# Seminar: Redesigning a Two-Helix Binder for Anthranilate Synthase

Our target was anthranilate synthase, possibly one domain of it, an enzyme known for its role in making tryptophan.

Target sequence: MEKPTVRVLFIDNFDSFTYNLVDEFAKRHCPTKVYRADTPLEELKKAAQEFGAQLLVLSPGPGNPDTAGVTLSAIDAFKGQLPILGVCLGHQAIVQYFGGVISHAPEVMHGKPSRITHNGRGLFEGLENPLQVGRYHSLAAVKMPDCLETTAEFEGIIMGANHKTLPIYGVQFHPESILTPTGGRIIENMLAIASAFKQNQ

Starting binder, 72 residues: DEEEKLFELDERLNDSYSEAYNTAERYLDEEKVFKVVRELAEYKDEIKKNPKEHYDYDIPKEKIEEIVKKYQ

Modelled complex:
């Protein structure tokens, strides 16, 4: 099956996982551009236009959404314009942007696999349930806004979300991690979503 | 234990991606930088197939520097 070609713009929150995540898209023949989270929003908007971005990816990173540089502003600027995927910190930024609450998870997770349950749709289409994922986080969504739906959880902890009407998706776990053996399938599902959005523009 | 070894391996892989990118971007254009990063992905793919056989695997800075030079 021919793989979709999607031009992917990354916001890097200064995280060691960013280029591992970039490679998951690059190995699937996606042109990629990476901008650090301290890039001014207007520069990022111009770059996205000149690049012809078809997917925005919000990287993992330290801290919380309020300290994630341009990430919240980029969600505001790009929502409804192109699909958005948020990973870990990026997922938390999506939840917070839409009015949810990010707070401390019941325990800090550093590299332990968890078997999450999920809804089998969107990013989780065709995946095993429960699904093994790698987690590296101390914060999580503790309250979801009405416009987002929870798509995955582990022991009451929200592990995934998507917007009910916009092509905006988030996962708390790391699909790029070797602790997430089938994380490539999640990447492929996101690319299929982005490709379908491109064809409807 | 096995979980801690898997975590340490994952961490070493992530550190290798960051090191490769940071080294390559000093010398190479963006297209070639991603070629360097992509060569590391072959190691990740092999490790994912059978992680237990690769717990002591590491990619030293010298290897990353060799890959960068290949694209100069």
């Amino acid at each position: 099956m021919e793989k979709p070609t999607v031009r992917v713009l990354f916001i890097d929150n200064f995280d060691s996982f960013t280029y591992n995540l970039v490679d998951e898209f690059a190995k699937r023949h996606c042109p990629t551009k990476v901008y650090r989270a301290d890039t001014p929003l207007e520069e990022l908007k111009k770059a996205a236009q000149e690049f012809g971005a078809q997917l925005l990816v919000l990287s993992p990173g330290p801290g919380n959404p309020d300290t994630a540089g341009v990430t919240l502003s980029a969600i505001d600027a790009f929502k409804g314009q192109l699909p958005i995927l948020g990973v870990c910190l990026g997922h938390q930024a999506i939840v917070q942007y839409f009015g949810g609450v990010i707070s401390h998870a019941p325990e800090v997770m550093h590299g332990k696999p968890s078997r999450i349950t999920h809804n089998g749709r969107g990013l989780f289409e065709g995946l095993e349930n429960p699904l093994q994922v790698g987690r590296y986080h101390s914060l999580a969504a503790v309250k979801m806004p009405d416009c987002l739906e929870t798509t995955a959880e582990f022991e009451g902890i929200i592990m995934g979300a998507n917007h009910k009407t916009l092509p905006i998706y988030g996962v708390q776990f790391h699909p790029e991690s070797i602790l997430t053996p089938t994380g490539g399938r999640i990447i492929e599902n996101m690319l299929a979503i982005a490709s379908a959005f491109k064809q409807n523009q | 234990d096995e979980e801690e070894k898997l975590f340490e391996l994952d961490e070493r892989l992530n550190d290798s991606y960051s090191e490769a990118y940071n080294t390559a971007e000093r010398y190479l254009d963006e297209e070639k930088v991603f070629k360097v990063v992509r060569e590391l992905a072959e190691y990740k793919d092999e490790i994912k197939k059978n992680p237990k056989e690769h717990y002591d695997y590491d990619i030293p800075k010298e290897k990353i520097e060799e890959i960068v030079k290949k694209y100069q």

The site on the target was mixed. One helix, running from Thr18 to Lys27, offered Tyr19, Asn20 and the acidic pair Asp23 and Glu24. Strands beside it carried Arg7, Lys33, Lys112 and Tyr136. Loops added Phe17, His29, Pro31 and Ile178. The binder met this surface with two helices, which I'll call helix 1 and helix 2.

Every structure and every effect I describe came from a prediction model, not an experiment, and real binding may differ. Each trial was compared with the best design so far, the baseline.

## 1. Trial 1: Four mutations on two helices

The mutations were leucine 6 to isoleucine, serine 18 to methionine, glutamate 25 to glutamine, and arginine 38 to lysine. In the starting binder, Leu6 packed against the target's Ile178 and Leu179. Ser18 and Glu25 made only slight contact, near Ser16 and Arg36. Arg38 formed a salt bridge with Asp23 and lay against Lys27.

The annotation for the binder: these four mutations together made it bind the target far worse, by prediction. The baseline stayed.

The model could not place this variant reliably, so there were no new contacts to read. With four changes at once, none can be singled out.

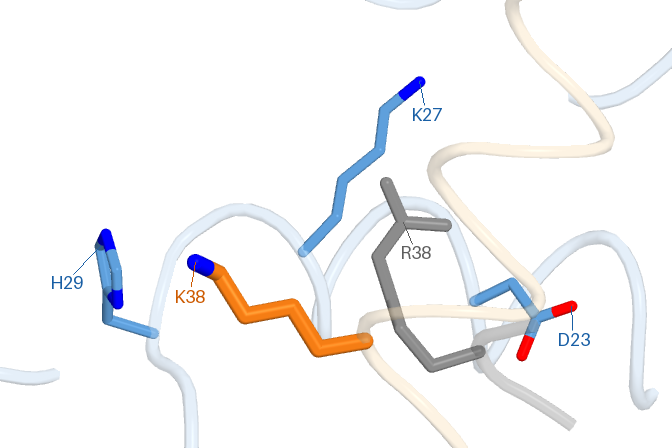
Arginine 38 to lysine on the binder, with the old side chain in gray, the new one in orange, and the target's Asp23, Lys27 and His29 in blue. These views use one predicted model apiece and draw its polar contacts as dashes; the discussion ignores those that don't recur across predictions.

## 2. Trial 2: Two aromatics, an acid and an isoleucine

Here the mutations were phenylalanine 7 to valine, phenylalanine 34 to serine, aspartate 45 to tyrosine, and isoleucine 47 to phenylalanine. Phe7 packed on the target's His110, Gly111 and Tyr136. Phe34 sat against Val22, Thr32 and Val34. Asp45 paired with Lys27, while Ile47 only grazed Ile178.

With these mutations on the binder, predicted binding was far down versus the baseline, which was kept.

Again the model gave no trustworthy placement. The set removed two aromatic rings and a negative charge, which may have contributed, but the trial can't divide the blame.

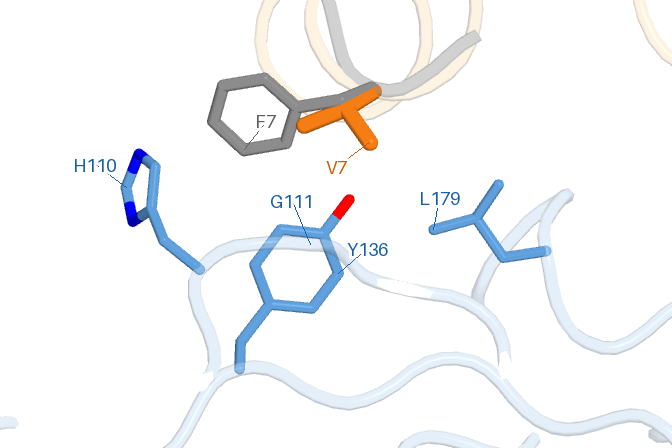
Phenylalanine 7 to valine on the binder, near the target's His110, Gly111, Tyr136 and Leu179.

## 3. Trial 3: Lysine 48 to histidine

This was a single mutation on helix 2, lysine 48 to histidine. The lysine packed on the target's Ile178 and Pro181, and its side chain hydrogen-bonded to the backbone of Pro181.

Once it was made, the binder was predicted to grip the target far more loosely than the baseline did. The baseline stood.

No dependable pose came back. Histidine is shorter than lysine and usually uncharged, so lost reach or charge is a plausible reason.

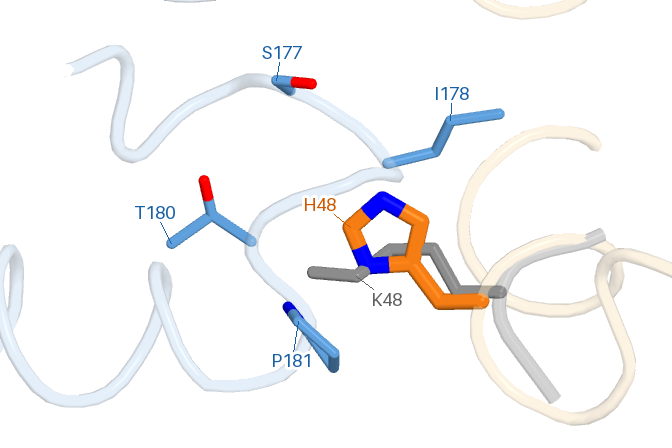
Lysine 48 to histidine on the binder, near the target's Ser177, Ile178, Thr180 and Pro181.

## 4. Trial 4: Four mutations, two of them at lysines

The mutations were leucine 13 to aspartate, phenylalanine 34 to asparagine, lysine 44 to leucine, and lysine 48 to arginine. Leu13 packed on the target's Ile178, and Phe34 on Val22, Thr32 and Val34. Lys44 was busy: it contacted and hydrogen-bonded Asn20, paired with Glu24, and reached the backbone of Glu176. Lys48 held Ile178 and Pro181.

Assessed with all four, the binder was predicted to underperform the baseline by a wide margin. Nothing was carried forward.

The pose was too uncertain to interpret. Putting a charge where Leu13 met Ile178 looks unfavorable, but that is only one of four candidate causes.

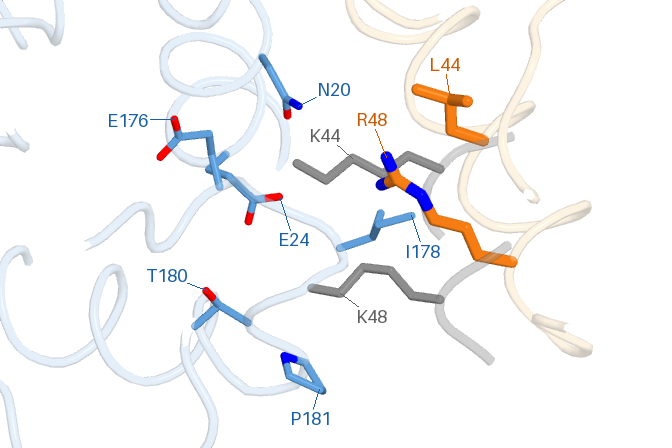
Lysine 44 to leucine and lysine 48 to arginine, laid onto the earlier design's pose, near the target's Asn20, Glu24, Glu176, Ile178, Thr180 and Pro181.

## 5. Trial 5: Two changes to leucine

The mutations were phenylalanine 7 to leucine and lysine 48 to leucine. Phe7 still packed on the target's His110, Gly111 and Tyr136, and Lys48 on Ile178 and Pro181, with its hydrogen bond to the Pro181 backbone.

The annotation: this pair made the binder bind the target worse, by prediction. The baseline was unchanged.

The modelled pose shifted. Leu7 touched Phe17 and Tyr136, and Leu48 kept only Ile178. Asp10 of the binder lost its hydrogen bond to Tyr136. Leucine has neither phenylalanine's ring nor lysine's charge, so either swap may have cost something.

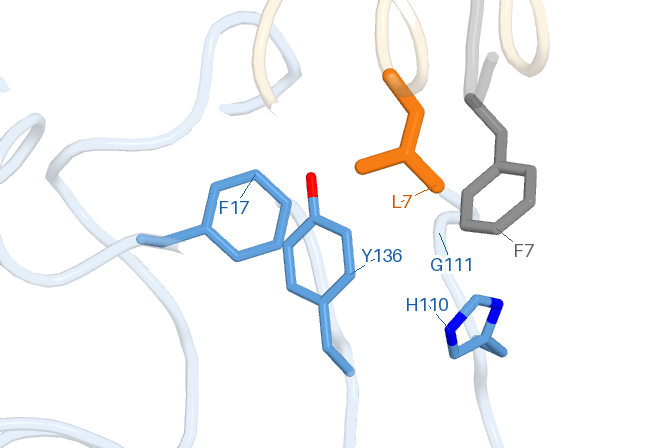
Phenylalanine 7 to leucine on the binder, near the target's Phe17, His110, Gly111 and Tyr136.

## 6. Trial 6: Alanine 41 to serine

This single mutation on helix 2 changed alanine 41 to serine. The alanine came only marginally close to the target's Asp23.

With serine on the binder, predicted binding was up versus the baseline, and this design became the new baseline.

Ser41 hydrogen-bonded to Asp23. Elsewhere, Arg38 lost its packing on Lys27, and Lys44 its packing on Asn20. The likely reason is that a small polar group suited an acidic neighbor that alanine could not satisfy.

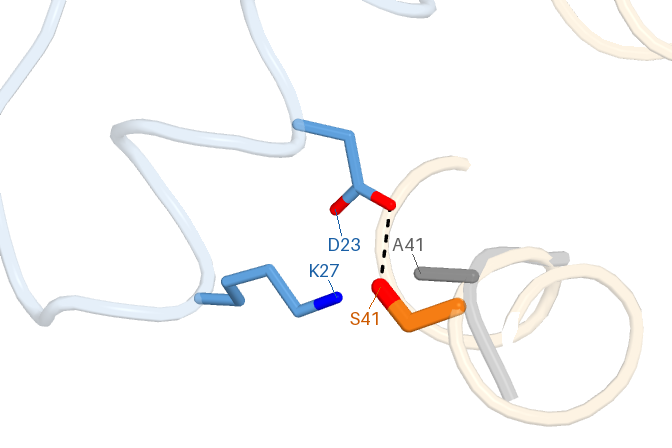
Alanine 41 to serine on the binder, near the target's Asp23 and Lys27.

## 7. Trial 7: Four mutations, mostly on helix 2

The mutations were serine 16 to alanine, phenylalanine 34 to glutamine, valine 37 to leucine, and lysine 44 to phenylalanine. Ser16 had no steady contact. Phe34 packed on the target's Val22 and Thr32, and Val37 on Asp23. Lys44 bonded with Asn20, Glu24 and the Glu176 backbone.

Once these were made, the binder was predicted to grip the target more tightly than the baseline did. All four were carried forward.

The pose shifted. Gln34 now met Pro31 and Leu37 met Ala26, while Ala16 and Phe44 touched nothing steadily. At the far end, Asp1 paired with Lys112 and Glu3 packed on Pro113. The contacts don't show which mutation mattered, and the loss of Lys44's bonds makes the gain harder to explain.

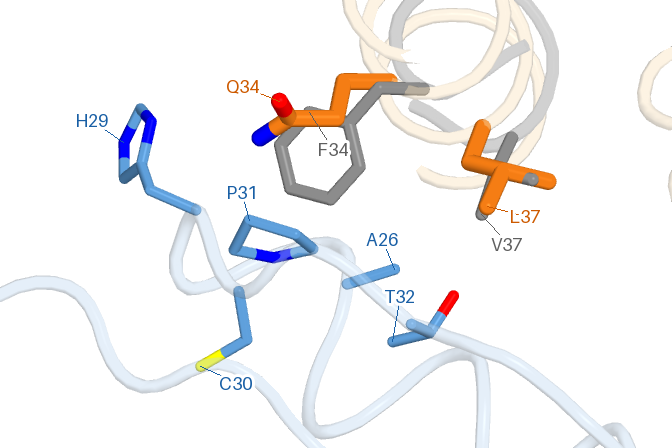
Phenylalanine 34 to glutamine and valine 37 to leucine, with the old binder laid onto the new pose, near the target's Ala26, His29, Cys30, Pro31 and Thr32.

## 8. Trial 8: Glutamate 30 to valine

One mutation on helix 2: glutamate 30 to valine. In the current baseline, the glutamate formed a salt bridge with the target's Arg7.

Assessed alone, the mutation left the binder far behind the baseline, by prediction. Glu30 was kept.

Val30 made no steady contact. Asp1's salt bridge with Lys112 also vanished, though Leu13 regained Ile178. Valine cannot pair with arginine, which probably explains much of the drop.

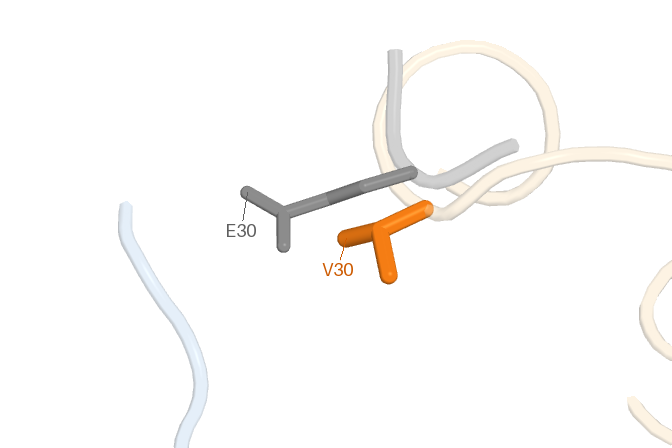
Glutamate 30 to valine, with the old binder laid onto the new pose and no target residue close enough to be drawn.

## 9. Trial 9: Three tyrosines and a lysine

The mutations were glutamate 3, leucine 6 and asparagine 14, each to tyrosine, and glutamate 30 to lysine. Glu3 paired with the target's Lys112 and packed on Pro113. Leu6 packed on Ile178 and Leu179. Asn14's side chain hydrogen-bonded to the backbone of Ser16, Thr18, Tyr19 and Asn20. Glu30 paired with Arg7.

The annotation: these mutations made the binder bind the target far worse, by prediction. The baseline held.

No reliable pose emerged. Lysine 30 would put like charge near Arg7, a reasonable suspect, but the four changes can't be separated.

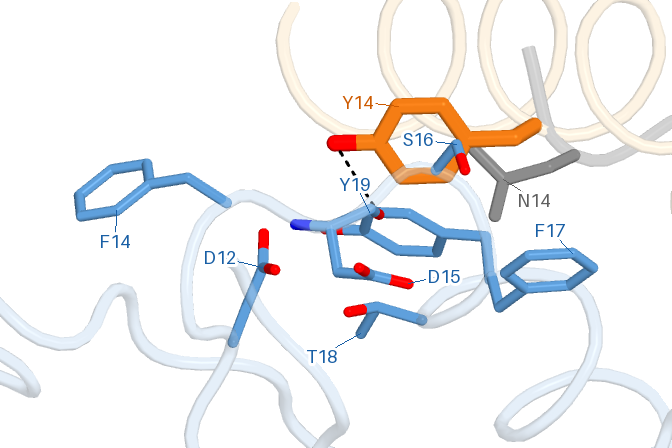
Asparagine 14 to tyrosine on the binder, near the target's Asp12, Phe14, Asp15, Ser16, Phe17, Thr18 and Tyr19.

## 10. Trial 10: Two acids replaced

The mutations were aspartate 1 to tryptophan and glutamate 30 to glutamine. Asp1 paired with the target's Lys112, and Glu30 with Arg7.

With both on the binder, predicted binding was down versus the baseline, which stayed.

Trp1 found no steady contact, and Gln30 only skimmed Thr32 and Lys33. Both salt bridges were gone, a likely reason, since neither new side chain carries a charge.

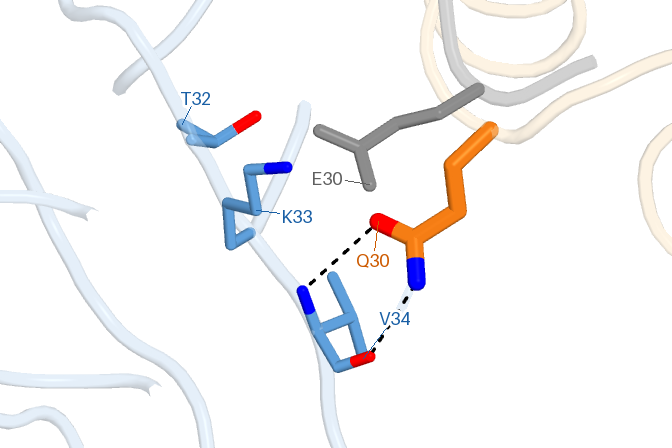
Glutamate 30 to glutamine, with the old binder laid onto the new pose, near the target's Thr32, Lys33 and Val34.

## 11. Trial 11: Four mutations around the edges and center

The mutations were aspartate 1 to lysine, tyrosine 17 to phenylalanine, glutamate 25 to leucine, and arginine 38 to lysine. Asp1 paired with the target's Lys112 and Glu25 with Lys33. Tyr17 packed on Tyr19, Val22 and Asp23, and Arg38 on His29.

Once these were made, the binder was predicted to grip the target more loosely than the baseline did. None was kept.

Phe17 of the binder kept all its predecessor's packing. Lys1 and Leu25 made no steady contact, and Lys38 only brushed His29. Losing two acids that faced lysines is the likeliest reason, though the trial doesn't isolate it.

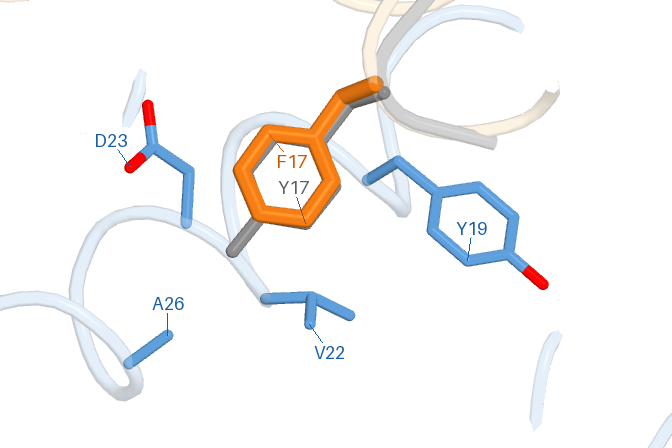
Tyrosine 17 to phenylalanine on the binder, near the target's Tyr19, Val22, Asp23 and Ala26.

## 12. Trial 12: Lysine 48 to alanine

A single mutation: lysine 48 to alanine. In this baseline the lysine paired with the target's Asp23 and packed on Ile178, despite sitting near the like-charged Lys27.

Assessed alone, it made the binder underperform the baseline by a large predicted margin. Lys48 remained.

Ala48 scarcely met Ile178, and Leu6 lost its packing there too. Alanine is short and uncharged, so it could replace neither the salt bridge nor the packing.

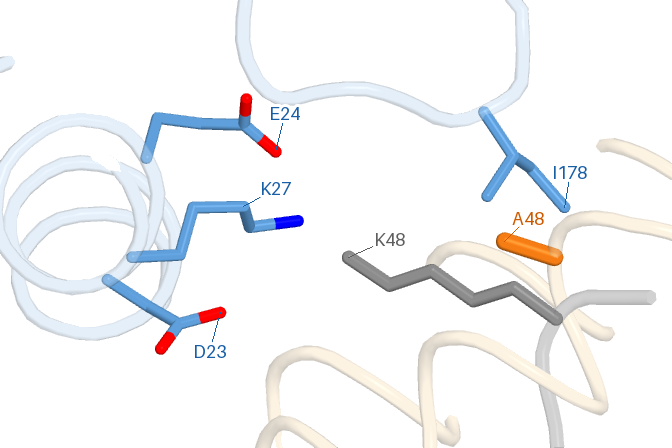
Lysine 48 to alanine on the binder, near the target's Asp23, Glu24, Lys27 and Ile178.

## 13. Trial 13: Two loop mutations

The mutations were lysine 52 to glutamate and histidine 54 to phenylalanine, both in a loop. Neither original residue had steady contact with the target.

The annotation: this pair made the binder bind the target better, by prediction. Both were carried into a new baseline.

Neither new side chain touched the target steadily either. The contacts don't explain the gain.

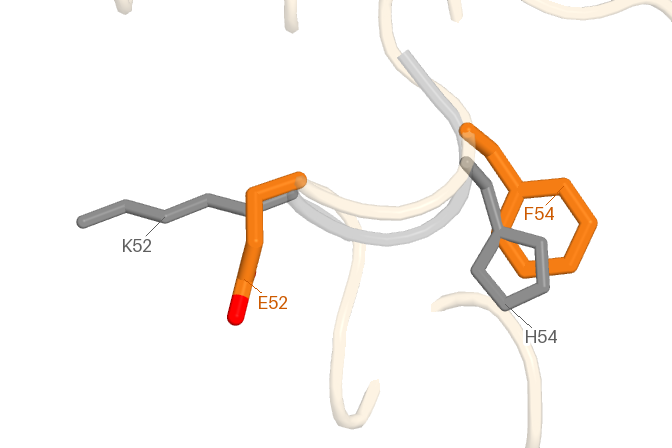
Lysine 52 to glutamate and histidine 54 to phenylalanine on the binder, with no target residue close enough to be drawn.

## 14. Trial 14: Four mutations along helix 2

The mutations were glutamine 34 to asparagine, lysine 35 to glutamate, arginine 38 to glutamate, and phenylalanine 44 to lysine. Gln34 packed on the target's Pro31, and Arg38 packed on and hydrogen-bonded to His29. Lys35 and Phe44 had no steady contact.

With these on the binder, predicted binding was far down versus the baseline, which stayed.

Lys44 recovered bonds to Asn20, Glu24 and the Glu176 backbone, yet sat near Lys27. Asn34, Glu35 and Glu38 touched nothing steadily. The pose shifted, and Glu3 lost Lys112. The regained bonds evidently did not compensate, but the cause can't be assigned to one mutation.

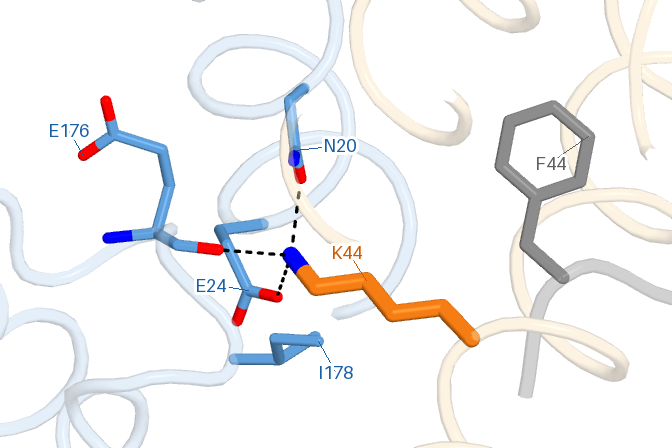
Phenylalanine 44 to lysine on the binder, near the target's Asn20, Glu24, Glu176 and Ile178.

## 15. Trial 15: Glutamate 11 to isoleucine, glutamate 30 to aspartate

Glu11, on helix 1, packed on the target's Phe17. Glu30, on helix 2, paired with Arg7.

Once both were made, the binder was predicted to grip the target more loosely than the baseline did. The baseline remained.

Ile11 still packed on Phe17. Asp30 paired with Lys33 instead of Arg7, and Glu3 lost its salt bridge with Lys112. Aspartate is shorter than glutamate, which may explain the switch of partner, but not necessarily the whole decline.

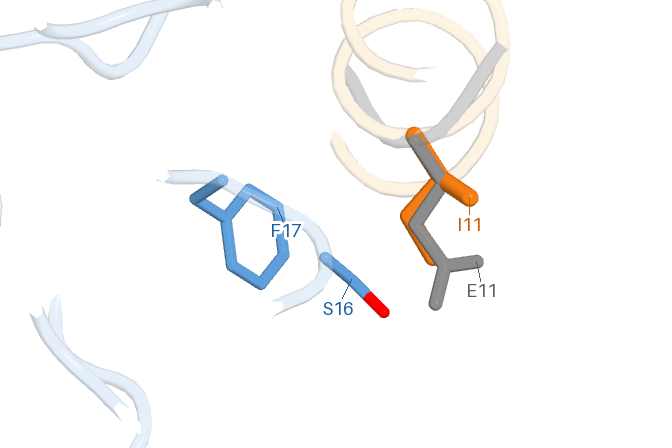
Glutamate 11 to isoleucine on the binder, near the target's Ser16 and Phe17.

## The best design and what this target wants

The best design was the baseline set in trial 13, predicted to bind far better than the start. It carried seven mutations: alanine 16, glutamine 34, leucine 37, serine 41, phenylalanine 44, glutamate 52 and phenylalanine 54.

Final binder: DEEEKLFELDERLNDAYSEAYNTAERYLDEEKVQKVLRELSEYFDEIKKNPEEFYDYDIPKEKIEEIVKKYQ

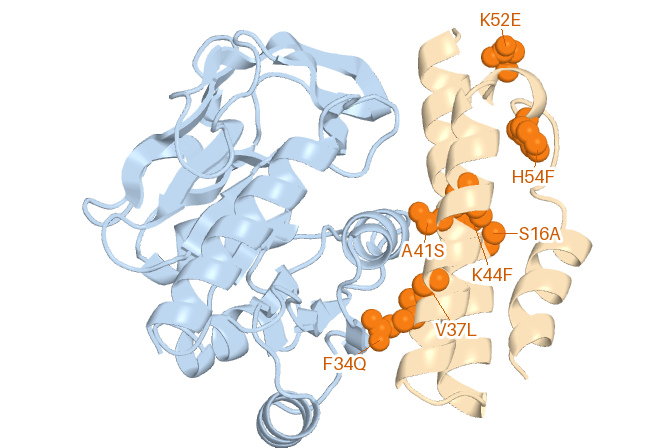
The whole final complex, with the target in pale blue, the binder in pale orange, and the side chains that differ from the start as orange spheres.

So what did the predictions favor? The clearest lessons came from single mutations. Position 48 favored lysine: histidine and alanine each cost a great deal alone, and leucine and arginine fared badly in company. Position 30 favored glutamate, facing Arg7. Valine alone was far worse, and lysine, glutamine and aspartate all sat in losing sets. Position 41 favored serine, beside Asp23.

Other lessons are softer. On helix 1, the predictions favored keeping Leu6 and Leu9 against Ile178, an aromatic Phe7 near Phe17 and Tyr136, and the polar Asp10 and Asn14 for their hydrogen bonds. Acids at positions 3 and 25 suited Lys112 and Lys33, and Arg38 suited His29. Most of these were tested only in groups, or not at all.

Avoid, then, stripping acids that face the target's basic residues, or shortening Lys48. Don't judge by contact alone, either: Phe44 and the two loop mutations arrived in improved designs without touching the target steadily. Whether any of these designs truly binds remains unknown.